A binder for this site has to cover exposed hydrophobic side chains and glycine backbone while accommodating the acidic and basic groups around them. The site is mostly helical and belongs to a bacterial sulfurtransferase of the TusA family. Nothing here has been assayed: the structures and all effects on binding are a model's predictions.

Target sequence: MTADIAKSTVHWDAGEMGCGELLIELKFRLQELNPGSVMELITLDPGAKQDMPAWCRLTGHKLLFADHPKYKIENRQRRNQ

Starting minibinder, 78 residues: NKKKLNKEDIKEFLKFLKRFKKDFYKTLKKYAKDNPEIEELLEKFIKKLDKFDFDDDDEDDDEAEEIFNLFKQLMDLL

Modelled complex:
Amino acid sequence: MTADIAKSTVHWDAGEMGCGELLIELKFRLQELNPGSVMELITLDPGAKQDMPAWCRLTGHKLLFADHPKYKIENRQRRNQ
Amino acid sequence: NKKKLNKEDIKEFLKFLKRFKKDFYKTLKKYAKDNPEIEELLEKFIKKLDKFDFDDDDEDDDEAEEIFNLFKQLMDLL
């Protein structure tokens, strides 16, 4: 029996990583996940409060939860670009 | 009401990237080391981001969008 691609929830503590690097790393980490998977992110960068909603909107991912320093991002893979 | 992409969202995002430009540049150079197309786009993006005047609201719409398109091209090539 083969299973369909399973959704997952992963956890990443980015610590004090600067937001420029954080967003690039987040992109790559989300790309490794199945569509619909959730990244539970902790980031100490205070800029994430403003940047995370914009970045998710610009990339097409869904921001499920935002309460700094914690964020939950659903991987909404964009295949038709 | 969901927010659509607009010029203010783009400007805020680019202003943020400029603040962390060194980290962004370093990270992209790491991932682009054997692709001269990505390196050329990265240099163009950084140059334009440095020159963009975030304090001048009157001139920024088309240029901000162009800079963001370079960012999107970079992300697509990685």

Each mutant is made from the incumbent, the best design up to that point. Swaps always refer to binder residues.

K4R+L28R is less likely to bind than the starting design, by the model. Binder L28 in helix 1 rests on target I24, while loop residue K4 only grazes target R57. The mutant cannot be placed reliably, so a cost of putting charge against I24 is only an inference.

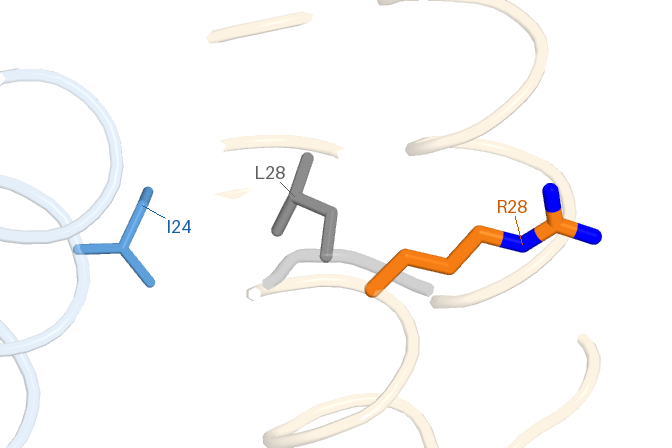
L28R beside target I24, with the old side chain gray, the new one orange and the target blue. These views use one predicted model apiece and draw its polar contacts as dashes; the description keeps to bonds found in a majority of the models.

F16Y+T27V leaves the modelled likelihood of binding about unchanged, and the start remains the incumbent. In helix 1, Y16 keeps the phenylalanine's contacts with target C19, G47 and D51 and adds a hydrogen bond to D45. Binder V27 adds target G20 to E21 and I24. The extra contacts bring no evident benefit.

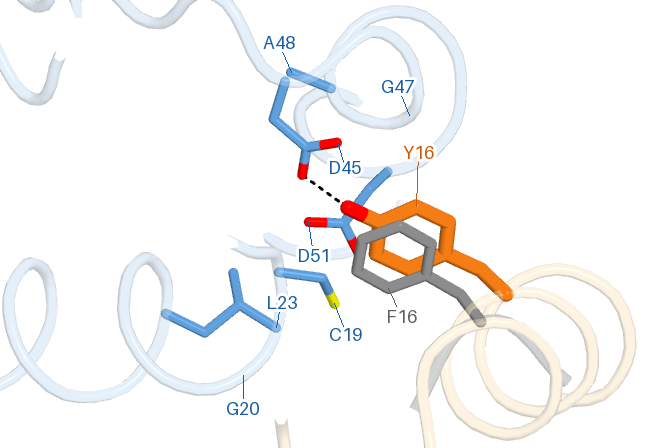
F16Y among target C19, D45, G47 and D51.

With F68W+M75N, the model finds binding less likely. In the incumbent's helix 3, F68 lies against target L58, and M75 meets target K27 through packing and a backbone hydrogen bond. No dependable pose emerges; either the larger ring or the shorter, polar asparagine could be responsible.

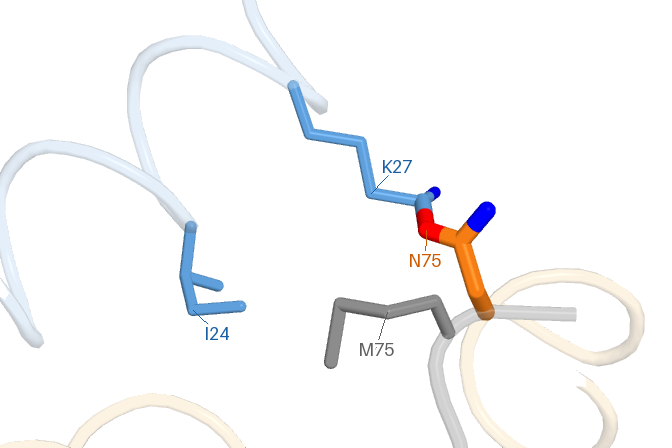
M75N near target I24 and K27.

K3D+F16N+Y31E is predicted to be about as likely to bind as the incumbent and is not kept. Binder N16 trades packing around target C19 for a hydrogen bond to D51. Binder E31 still touches target F28 but loses I24 and the hydrogen bond to E25. Loop position 3 makes no lasting contact either way.

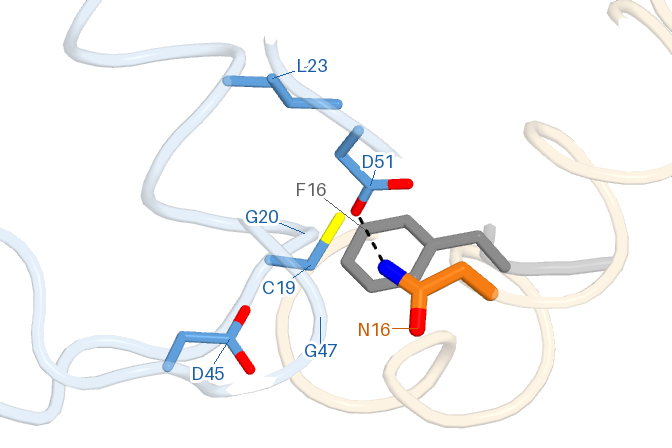
F16N with target C19, G47 and D51.

E12Q+F16M+L28I is more likely to bind, by the model, and becomes the incumbent. Binder M16 keeps target C19 and D51 and exchanges G47 for L23, perhaps because a flexible chain reaches that leucine more easily. Binder Q12 brushes target A54 and R57 as well as Q50, and I28 stays on target I24. None of these helix 1 swaps can be credited alone.

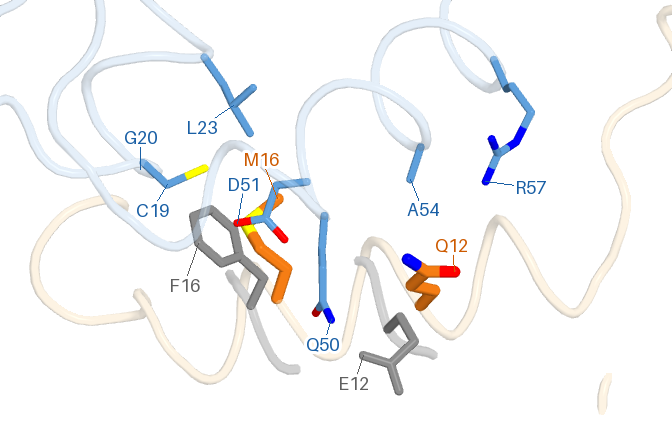
F16M and E12Q with target C19, L23, Q50, D51, A54 and R57.

The model rates D23W+L78I less likely to bind. Binder D23 in helix 1 skims target G18, G20 and E21, and the terminal L78 leans on target F28. Tryptophan may crowd the glycines, or isoleucine may fit the ring poorly, but the mutant's placement is too uncertain to tell.

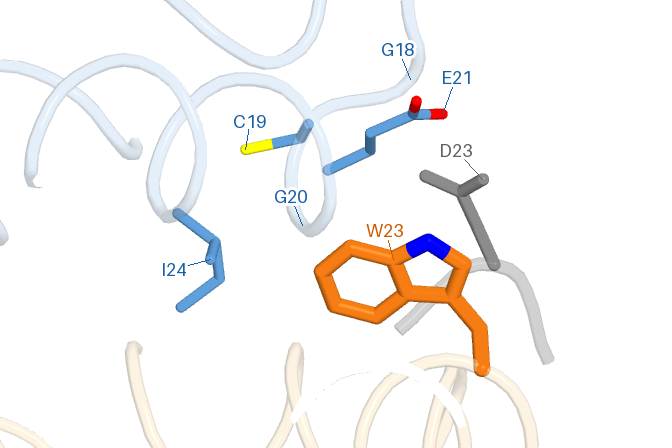
D23W near target G18, G20 and E21.

F13Y+F20V+K30D makes little difference to predicted binding and is set aside. Binder F13 sits against target L23, W55 and L58, whereas Y13 meets A54, R57 and L58 and hydrogen bonds to R57. Binder V20 adds target G20 to C19, and D30 loses a faint contact with target E21. The pose shifts, bringing binder F24 onto target W55 and binder F71 onto target L58, which may offset contacts lost by binder L5 and M16.

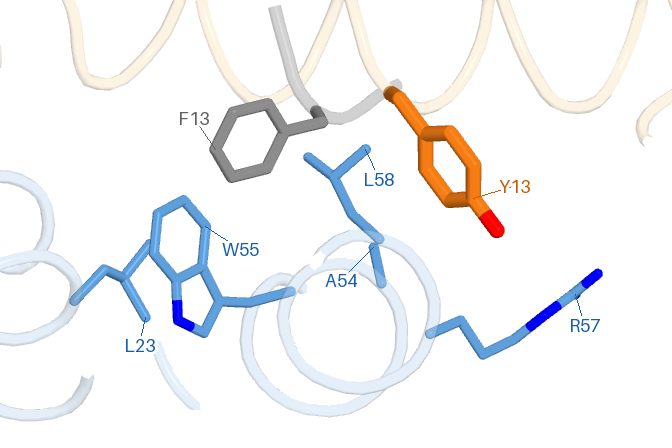
F13Y with target L23, A54, W55, R57 and L58.

D9Q+F13L is about as likely to bind, by the model, so the incumbent stands. In helix 1, Q9 loses aspartate's salt bridge to target R57, and L13 keeps target L58 but not L23 or W55. Binder F20 gains target G20 and L23, possibly compensating.

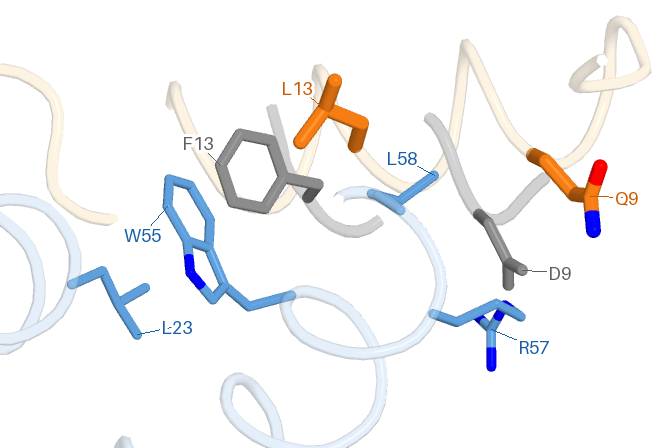
F13L and D9Q with target L23, W55, R57 and L58.

For I28R+F68W, binding is far less likely in the model, which finds no reliable pose. The swaps replace the binder's hydrophobic partners for target I24 and L58. Both new residues appeared in earlier unfavorable mutants, but neither has been tested alone.

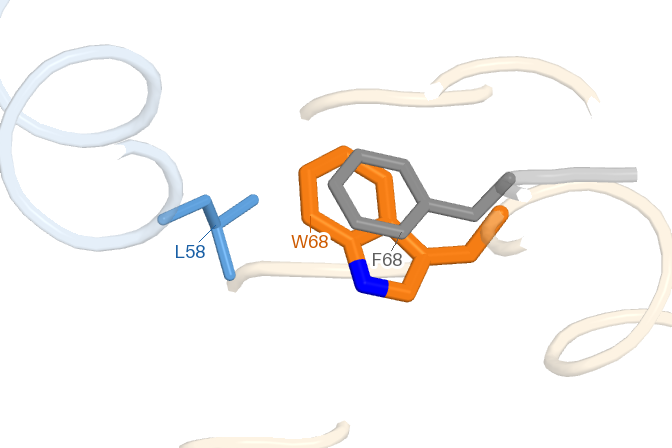
F68W beside target L58.

F24V+Y31R raises the predicted likelihood of binding and is carried forward. Binder R31 replaces tyrosine's hydrogen bond to target E25 with a salt bridge, keeping F28 and releasing I24. The smaller V24 still covers target G20 and I24, and binder F71 now reaches I24 too. Charge pairing and repacking may both contribute.

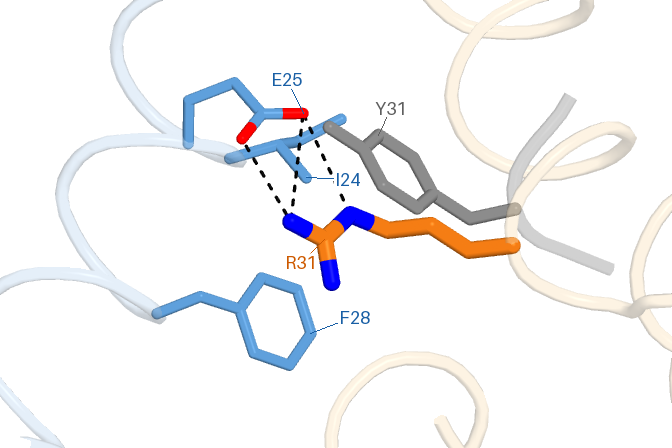
Y31R with target I24, E25 and F28.

L5N+I28T is far less likely to bind, by the model. The binder's N-terminal loop loses its hold on target L58, and T28 only grazes target I24, where isoleucine packed. Both swaps put polar groups in place of hydrocarbon, probably leaving these hydrophobic residues poorly covered.

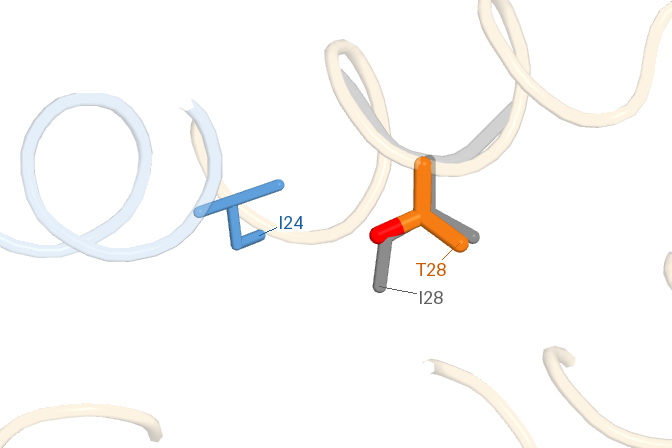
I28T beside target I24.

The model judges F52V+K72E more likely to bind, making it the incumbent. Neither loop position 52 nor helix 3 position 72 touches the target steadily, before or after, so these contacts do not explain the gain.

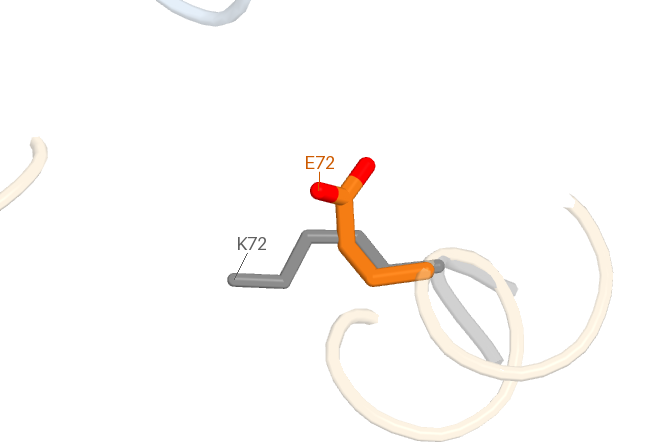
K72E, with no target residue close enough to be drawn.

D9L+F20K makes binding far less likely in the model. Binder L9 still lies against target A54 and L58 but cannot form the salt bridge to R57. Binder K20 gives up the ring's packing on target G18, C19 and G20 for glancing contact with G20 and D45. Since the mutant containing D9Q lost that bridge without evident cost, lysine is the likelier cause, though it is not isolated.

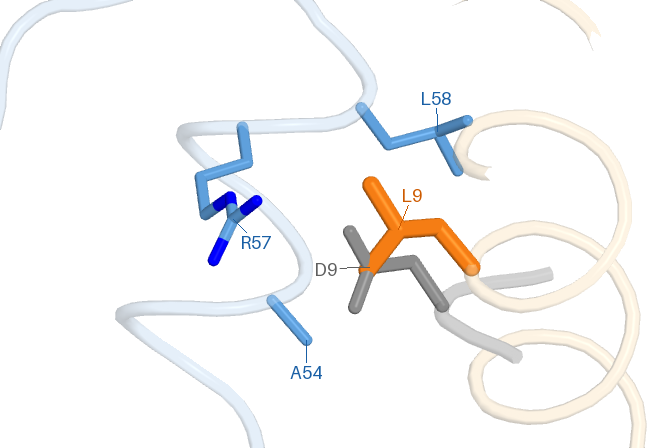
D9L with target A54, R57 and L58.

By the model, M16L+L78R is far less likely to bind. Binder L16 retains target C19 and D51 and exchanges G20 for L23. Binder R78 merely brushes target F28, Q31 and E32, suggesting that leucine's cover of the ring is missed. Binder R31 also gains a salt bridge to target E32 but approaches the like charge of target R29.

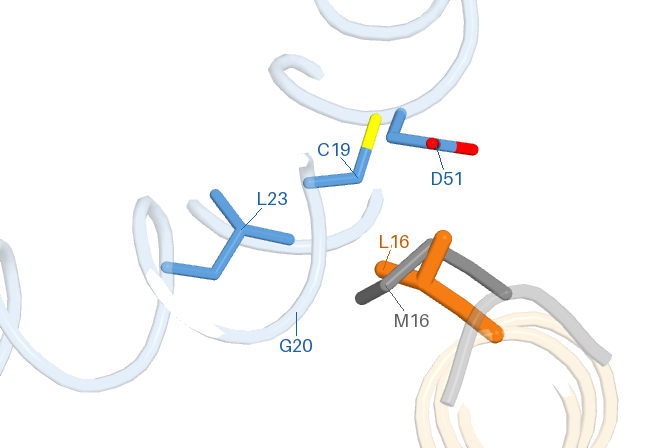
M16L among target C19, G20, L23 and D51.

L5Y+F20L+T27N sharply lowers the modelled likelihood of binding. Binder Y5 stays on target L58 and hydrogen bonds to its backbone, while N27 keeps target E21 and I24. Binder L20 loses target G18, and M16 loses target G20. Thinner cover of the glycines may matter, but valine at binder position 20 was tolerated earlier, and the contacts hardly explain so large a drop.

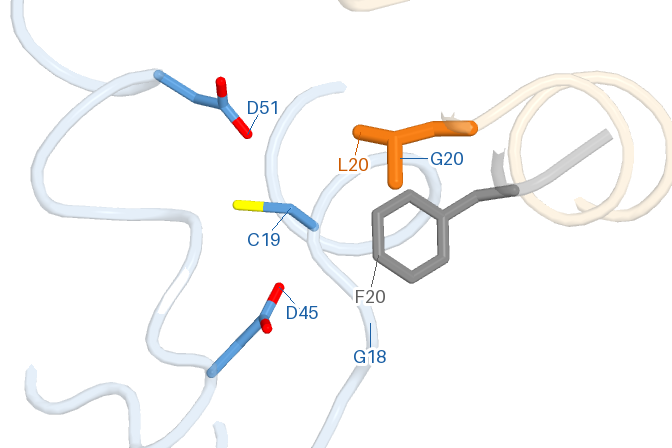
F20L near target G18, C19 and G20.

With I28L+F71W, predicted binding is about as likely as before, and neither swap is kept. Both positions remain hydrophobic and stay against target I24. Binder Q12 gains a hydrogen bond to target D51, while binder T27 and M75 lose target E21 and F28, respectively.

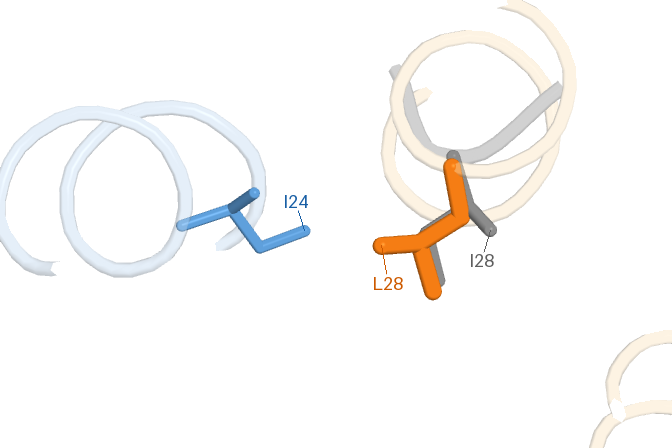
I28L beside target I24.

V24H+F68G is far less likely to bind, according to the model, and yields no trustworthy pose. Histidine brings a polar ring to where valine met target G20 and I24. Glycine removes the side chain that met target L58 and may also destabilize helix 3.

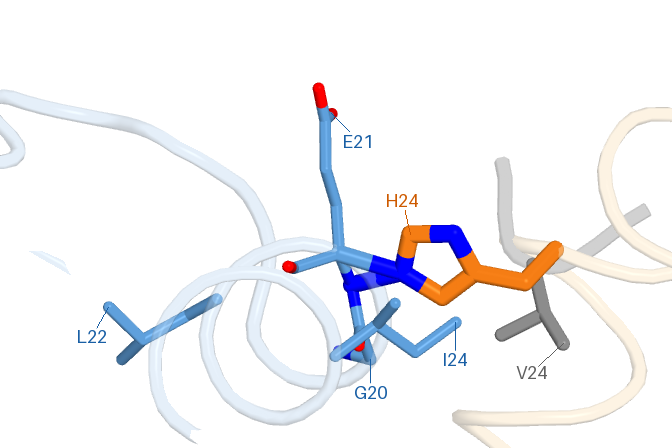
V24H near target G20, E21 and I24.

P36K+F71Y is more likely to bind, by the model, and becomes the incumbent. Position 36 in helix 2 has no steady target contact either way, and Y71 touches target I24 more lightly than phenylalanine did. Binder Q12 gains packing on target Q50 and a hydrogen bond to D51, while M75 loses target F28. The benefit may be indirect; contacts at the swapped positions do not account for it.

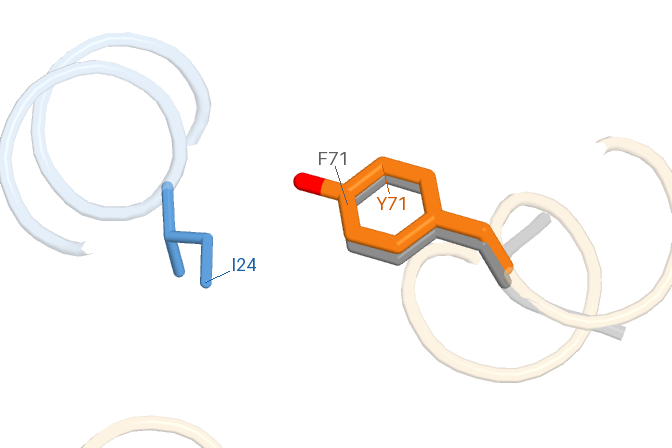
F71Y beside target I24.

This incumbent is the best design overall and is predicted to be far more likely to bind than the start. It carries E12Q+F16M+F24V+L28I+Y31R+P36K+F52V+F71Y+K72E.

Final sequence: NKKKLNKEDIKQFLKMLKRFKKDVYKTIKKRAKDNKEIEELLEKFIKKLDKVDFDDDDEDDDEAEEIFNLYEQLMDLL

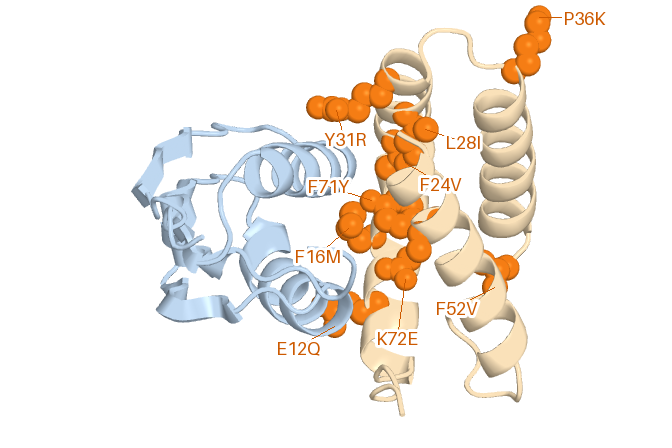
The final complex, with the target pale blue, the binder pale orange and side chains that differ from the start as orange spheres.

The predictions favor a largely hydrophobic face on binder helix 1: F13 on target L23, W55 and L58, M16 and F20 around target C19 and G20, a compact V24 on target G20, and isoleucine or leucine at position 28 on target I24. Binder L5 and F68 add cover for target L58, M75 for target I24 and K27, and L78 for target F28.

Around this face, the favored design pairs opposite charges: binder D9 with target R57, binder R19 with target D51, binder R31 with target E25 and, in the final complex, binder E72 with target R78. Binder Q12 adds hydrogen bonds to target Q50 and D51.

Binder positions 13 and 16 tolerate several chemistries. The predictions argue against polar or charged residues at 28, lysine or leucine at 20, and the tested replacements of L5, F68 and L78, although each of these cautions rests on swaps made in combination.